# Side chain changes in a minibinder against S-adenosylmethionine tRNA ribosyltransferase

The target was S-adenosylmethionine tRNA ribosyltransferase from Burkholderiales.

Target sequence: MTATDSEIEHCIVELLTRRAAASSICPSDAARALGGDGDAWRDLMPAVRKTAARMARQGYIVITQGEATLDPDDIDHGPIRLRRGARFADIPLRRAKTRAPG

Starting minibinder: SHMEELSRRINEALRVIRRARRGEATAREAMRELRRVRRAARKVRGYDPRDLRSIFRLLRRARRERKNLAKVEDIAENIKATIAWMRLQ

Predicted structure:
């Protein structure tokens, strides 16, 4: 199972857009959306984390653990969550149409 | 498996919590779902006990915060993230 950096980014953007602006997602949500049923999502997790780190360095998302914002280069120490960053609206890819916050 | 059940229960709890924040369900219904998460978590074996203790601590905190559904949602998201982490180990 493989997914490109662009496909992962699109998935993260779509998931965050469907949630309220202050909400978060787990990286495994993106991995499951791309990898489908079963355990394939586990194989995608390294790529999902790599794309998330890149997006965080660009300011598009913020990676958090509890109430702390993590350094994008130091995210492998337990559960993390992904949230919209200050530059989320600046993402140059095809943005999903605005949907009602959930 | 018990871990699969726990995964289903946290997702259902989050769905109900979000509906409750929109006024489409009650806080009582949301808390009932979190009690089901607690029961499912009690059955899980073969994982790091520190992760399970974190889940139980978060569940106790969610009960204390029950009047603030935004805080309850945030806590439930932390529980979900911990479950996902456990499944990767």
């Amino acid at each position: 199972m493989t997914a490109t950096d662009s496909e992962i980014e699109h998935c993260i953007v779509e998931l965050l857009t469907r949630r309220a602006a202050a909400s978060s997602i787990c990286p495994s949500d993106a991995a499951r959306a791309l990898g489908g049923d079963g355990d394939a999502w586990r194989d995608l997790m390294p790529a999902v984390r790599k794309t998330a780190a890149r997006m965080a360095r660009q300011g598009y998302i913020v990676i958090t653990q509890g109430e702390a914002t993590l350094d994008p280069d130091d995210i492998d120490h337990g559960p993390i969550r992904l949230r919209r960053g200050a530059r989320f609206a600046d993402i140059p890819l095809r943005r999903a149409k605005t949907r009602a916050p959930g | 498996s018990h871990m699969e059940e726990l995964s289903r229960r946290i997702n259902e709890a989050l769905r109900v919590i979000r509906r409750a924040r929109r006024g489409e369900a009650t806080a009582r219904e949301a808390m009932r779902e979190l009690r089901r998460v607690r029961r499912a978590a009690r059955k899980v074996r073969g994982y790091d006990p520190r992760d399970l203790r974190s889940i139980f601590r978060l569940l106790r905190r969610a009960r204390r915060e029950r009047k603030n559904l935004a805080k309850v949602e945030d806590i439930a998201e932390n529980i979900k993230a911990t479950i996902a982490w456990m499944r990767l180990q």

All structures and binding outcomes here were computed, and none was measured in an experiment.

## The fourth helix and the target's loops

The first variant put aspartate in place of the binder's Glu77, which formed a salt bridge with target Arg19, and serine in place of Trp85, which lay against the target loop of His77, Gly78 and Pro79. Both positions were on the binder's fourth helix. Predicted affinity fell sharply, and the complex could not be modelled with confidence. Serine offers little of tryptophan's broad packing surface, but either change could have been responsible.

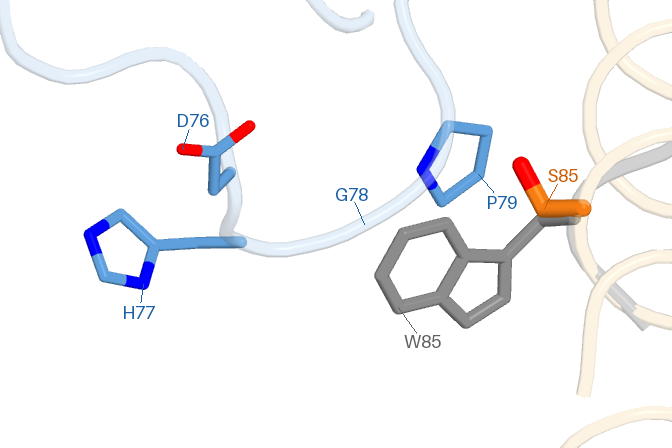
Serine (orange) in place of Trp85 (gray), overlaid on the earlier pose beside target Asp76, His77, Gly78 and Pro79 (blue). These views use one predicted model apiece and draw its polar contacts as dashes; the description keeps to bonds found in a majority of the models.

Again from the starting design, glutamine went in place of the loop-facing Trp85, and asparagine in place of Arg22, a first-helix residue with no consistent target contact. The result was a large fall in predicted affinity. No reliable binding geometry emerged, and Trp85, altered in both variants so far, was the likelier cause.

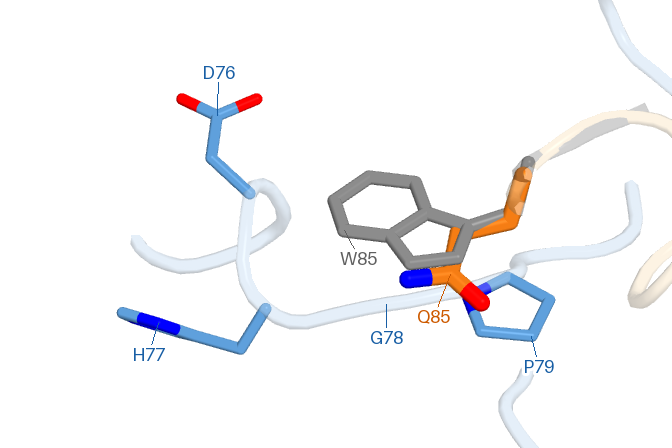
Glutamine in place of Trp85, overlaid on the earlier pose beside target Asp76 through Pro79.

Aspartate in place of Glu77 was then tried alone, shortening the side chain that reached target Arg19. Predicted affinity stayed about level, and the change was not kept. Asp77 only grazed target Arg19, Ser24 and Arg81, so the salt bridge appeared dispensable. This pointed to the loss of tryptophan as the first variant's problem.

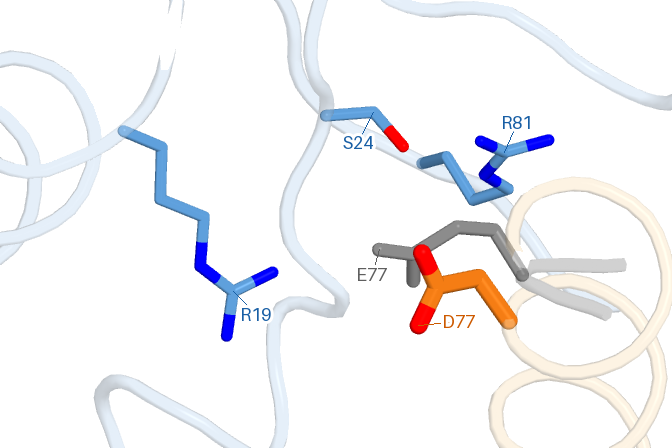
Aspartate in place of Glu77, with target Arg19, Ser24 and Arg81.

Next came serine in place of the binder's Asp74, which formed salt bridges with target Arg81 and Arg83. Predicted affinity fell. The binder's placement became uncertain, plausibly because a neutral hydroxyl is a poor substitute for a carboxylate beside two positive charges.

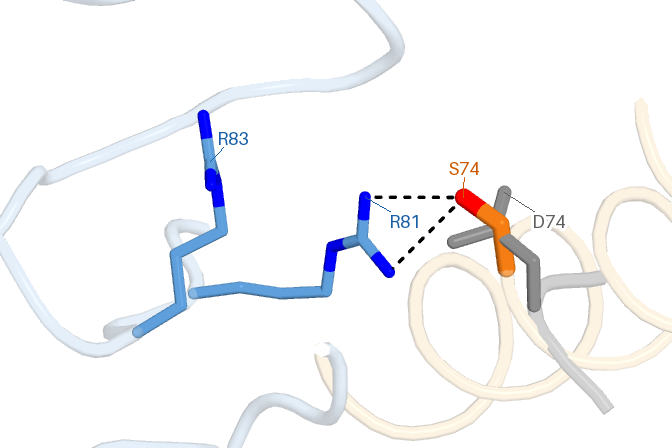
Serine in place of Asp74, with target Arg81 and Arg83.

The binder's Ala81 rested against target Arg81. With glycine in place of this alanine, predicted affinity dropped steeply, and no dependable complex was found. Glycine removes the packing methyl group and makes a helix more flexible, and either effect could have mattered.

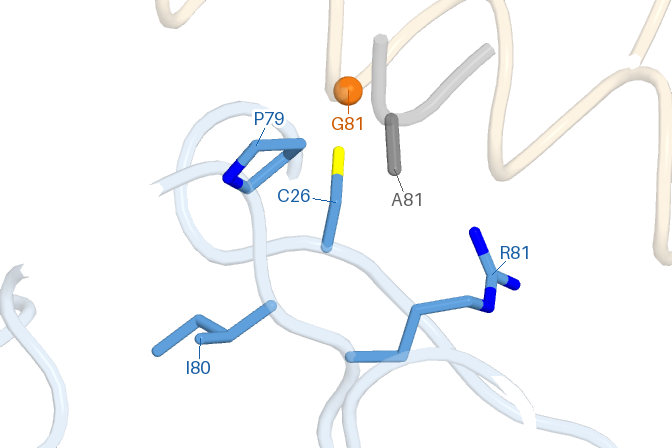
Glycine in place of Ala81, with target Cys26, Pro79, Ile80 and Arg81.

## The target's helical patch and the surrounding contacts

The starting design was still the current lead when glutamate was tried in place of Arg87. This fourth-helix arginine touched target Trp41 and made a backbone hydrogen bond with target Arg42, while sitting near the like charge of target Arg32. Predicted affinity rose, and the variant became the current lead. Glu87 kept both contacts and formed a salt bridge with target Arg32. Turning repulsion into attraction probably explained the gain, even though binder Glu77 now lay near the target's negative Asp29.

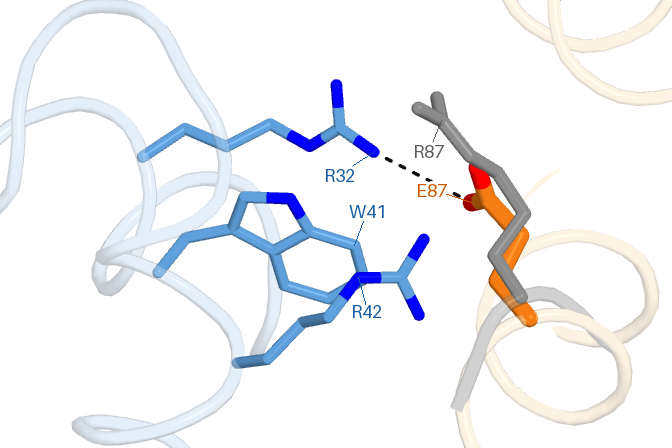
Glutamate in place of Arg87, with target Arg32, Trp41 and Arg42.

On this background, tyrosine went in place of Arg18, a first-helix residue pressed against the similarly charged target Arg19. Threonine also went in place of Trp85, whose packing now spanned target Arg49 and Asp76 through Pro79. Predicted affinity fell a long way. Tyr18 hydrogen bonded to target Arg19, but Thr85 scarcely reached the loop, and binder Ala81 shifted from target Arg81 to Pro79. Lost aromatic packing probably outweighed anything the tyrosine offered.

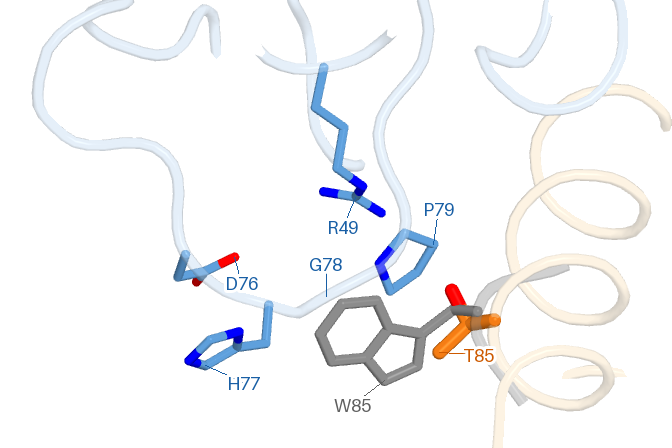
Threonine in place of Trp85, with target Arg49 and Asp76 through Pro79.

The following variant had aspartate in place of Glu73, a fourth-helix residue that just brushed target Ser23. This lowered predicted affinity. Asp73 had no lasting target contact, though losing so faint a touch did not readily explain the result. Aspartate's weaker preference for helices may have contributed.

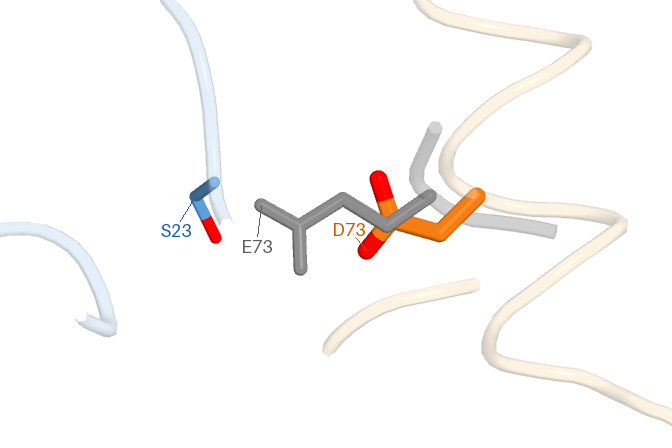
Aspartate in place of Glu73, with target Ser23.

Asparagine in place of Arg61, a third-helix residue that skimmed target Glu67, was paired with methionine in place of Ala81, which sat against target Arg81. A steep fall in predicted affinity followed, with no trustworthy model of the complex. Methionine may have been too bulky for the alanine's space, although the two changes were not separated.

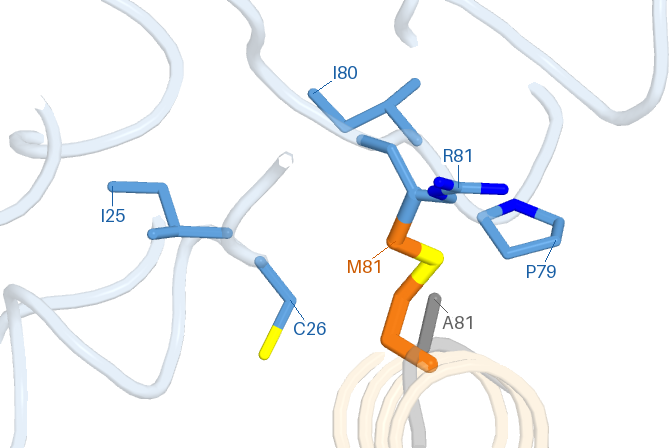
Methionine in place of Ala81, with target Ile25, Cys26 and Pro79 through Arg81.

Another pair put glutamine in place of the binder's Asn78, then in light contact with target Gly66 and Arg81, and phenylalanine in place of Leu88, which nestled against target Trp41, Arg42 and Met45. Predicted affinity went down. Gln78 packed against target Arg81, while Phe88 met target Met45 and Pro46 but lost Trp41 and Arg42. The rigid ring may have fitted this patch less well than a branched aliphatic side chain.

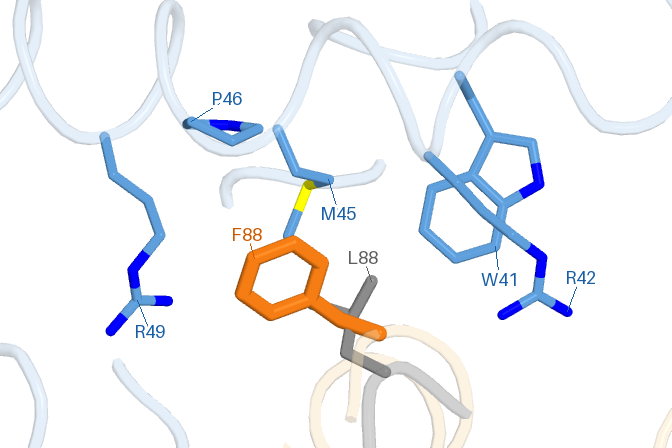
Phenylalanine in place of Leu88, with target Trp41, Arg42, Met45 and Pro46.

Tryptophan was then put in place of the binder's Glu87, which contacted target Arg32, Trp41 and Arg42. Predicted affinity hardly moved, and the current lead kept its glutamate. Trp87 lay against target Trp41 without the salt bridge or backbone hydrogen bond. Elsewhere, binder Asp74 gained a backbone hydrogen bond to target Arg81, and one like-charge pairing replaced another. Both glutamate and tryptophan avoided a positive charge beside target Arg32, which may have mattered more than the salt bridge itself.

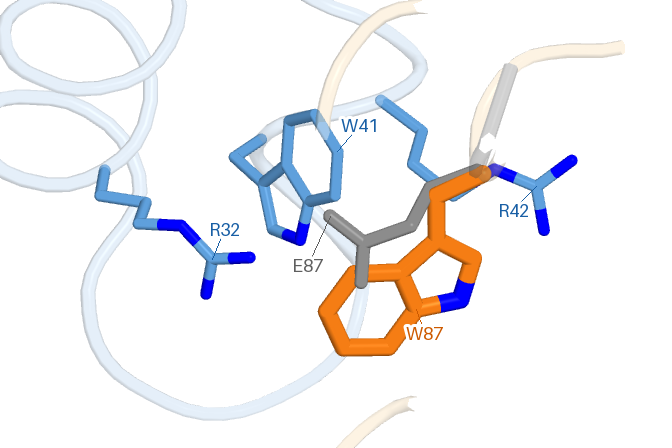
Tryptophan in place of Glu87, with target Arg32, Trp41 and Arg42.

## Around the target's Arg81 strand and its adjoining loop

Phenylalanine in place of Ala81 brought a large ring to the binder position that rested on target Arg81. Predicted affinity fell heavily, and the binder could not be placed reliably. Together with the glycine and methionine variants, this suggested a close fit with room for a methyl group and little more.

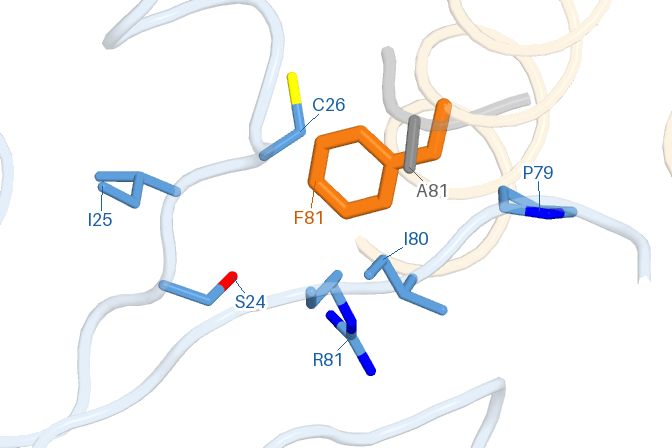
Phenylalanine in place of Ala81, with target Ser24 through Cys26 and Pro79 through Arg81.

Lysine went in place of the binder's Trp85, which covered target Arg49 and the loop from Asp76 to Pro79. The fall in predicted affinity was large, and no convincing bound arrangement remained. This single change isolated the importance of position 85. Like serine, glutamine and threonine, lysine lacks the flat ring system that the loop seemed to favor, and its charge may also have repelled target Arg49.

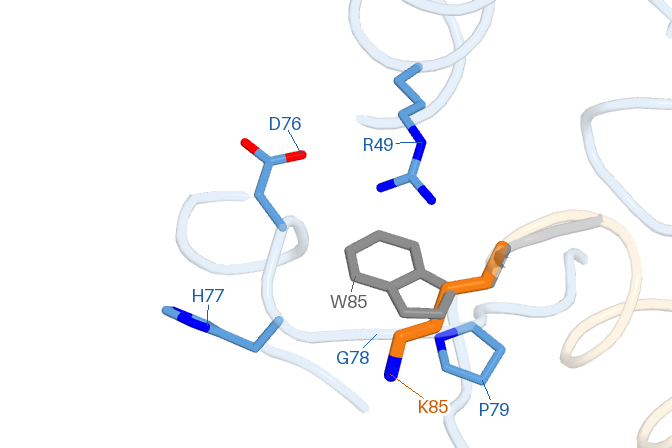
Lysine in place of Trp85, overlaid on the earlier pose beside target Arg49 and Asp76 through Pro79.

The next variant carried asparagine in place of Glu77, which paired with target Arg19 and lay near target Asp29, and valine in place of Leu88, which touched target Trp41, Arg42 and Met45. Predicted affinity fell sharply. Val88 kept all three partners, but Asn77 only brushed target Arg81, and binder Ala81 lost its packing there. Binder Asp74 gained a backbone hydrogen bond to target Arg81, and binder Glu87 a salt bridge with target Arg42. These mixed contacts gave no clear explanation, although the earlier tolerance of aspartate suggested that position 77 might need a negative charge.

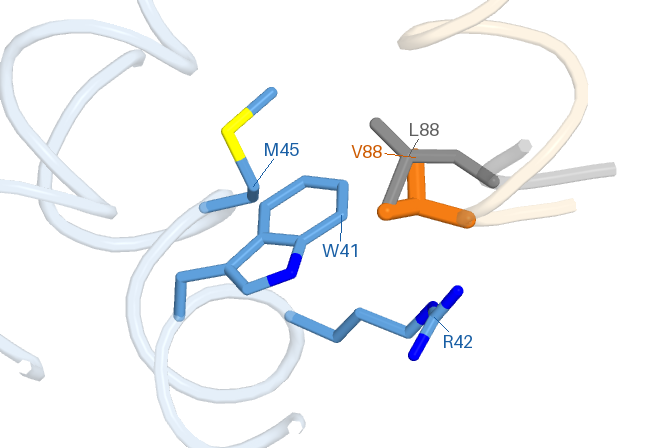
Valine in place of Leu88, with target Trp41, Arg42 and Met45.

Glutamate in place of Asp74 lengthened an acid that, in the current lead, formed a salt bridge with target Arg83. Predicted affinity declined. Yet Glu74 bridged both target Arg81 and Arg83 and made a backbone hydrogen bond with the former, so its contacts did not explain the loss. Possible costs were the restraint of a more flexible side chain and the new closeness of binder Lys80 to target Arg19.

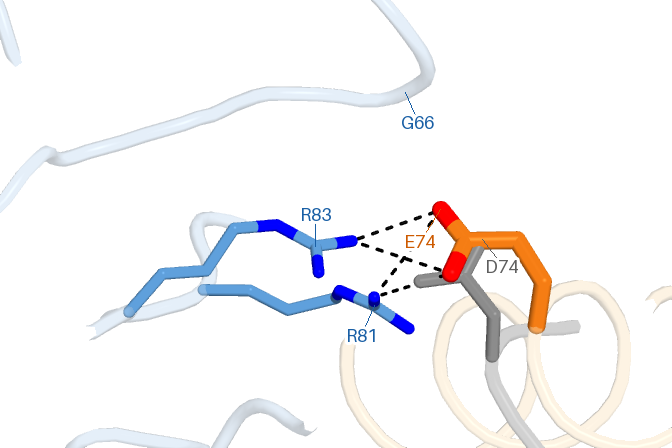
Glutamate in place of Asp74, with target Gly66, Arg81 and Arg83.

Aspartate in place of the binder's Asn78, which lightly touched target Gly66 and Arg81, was combined with valine in place of Leu88, on the target's Trp41, Arg42 and Met45 patch. Predicted affinity rose, and both changes joined Glu87 in the current lead. Asp78 formed a salt bridge with target Arg81, and Val88 preserved the leucine's contacts. Binder Asp74 also gained a backbone hydrogen bond to target Arg81, and binder Glu77 no longer lay close to target Asp29. The added salt bridge was a plausible source of the gain, though neither change was tested alone. Valine's presence here also cast more suspicion on Asn77 in the earlier pair.

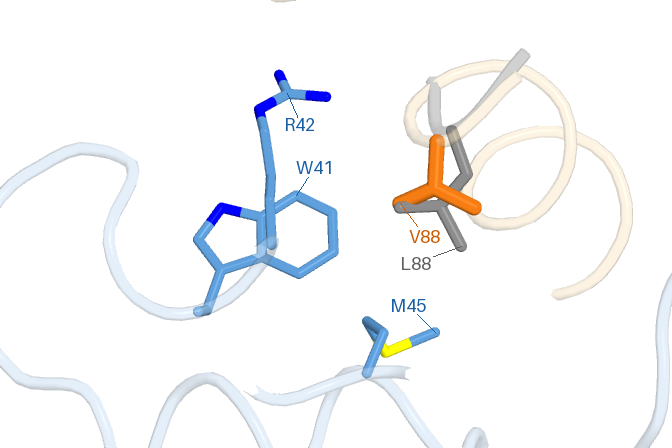
Valine in place of Leu88, beside target Trp41, Arg42 and Met45.

Tyrosine went in place of Asp51, a third-helix residue with no regular target contact, and also in place of the binder's Lys80, which touched target Cys26 and formed a salt bridge with target Asp29. The pair raised predicted affinity and was kept. Tyr80 lay against both target residues and hydrogen bonded to Asp29, while Tyr51 only skimmed target His77 and Pro79. A ring with a polar tip may have suited position 80 by adding packing without a positive charge, but the credit could not be divided between the tyrosines.

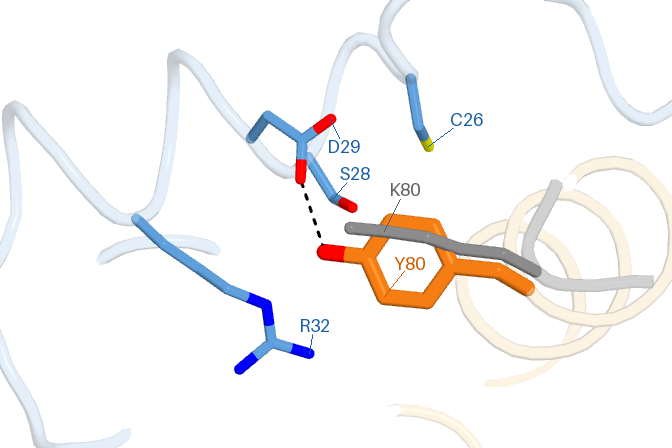
Tyrosine in place of Lys80, with target Cys26, Ser28, Asp29 and Arg32.

## The interface as a whole

That variant was the best overall, with a confidently modelled interface and a predicted affinity far above the starting design's. It carried Tyr51, Asp78, Tyr80, Glu87 and Val88.

Final minibinder: SHMEELSRRINEALRVIRRARRGEATAREAMRELRRVRRAARKVRGYDPRYLRSIFRLLRRARRERKNLAKVEDIAEDIYATIAWMEVQ

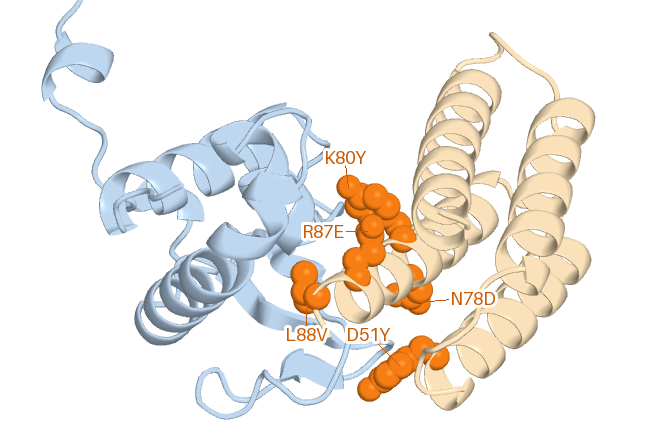
The final complex, with the target in pale blue, the binder in pale orange and the side chains that differ from the start as orange spheres.

The predictions favored a fourth helix that presented acids to this arginine-rich surface. Binder Asp74 and Asp78 met target Arg81, with Asp74 also reaching target Arg83. Binder Glu77 paired with target Arg19, and binder Glu87 with target Arg32 and Arg42. Aspartate served about equally at position 77, as did tryptophan at 87.

For packing, the models favored tryptophan at binder position 85 against the target's Pro79 loop, and a small alanine at 81. The best design also had a branched aliphatic residue at 88 against target Trp41 and Met45, and tyrosine at 80 beside target Cys26 and Asp29, though the evidence for both came from paired changes.

The predictions argued against giving up the binder's Trp85, placing glycine or a bulky residue at 81, or leaving a positive charge at 87. They also disfavored serine or glutamate at 74, aspartate at 73 and, less certainly, asparagine at 77 and phenylalanine at 88.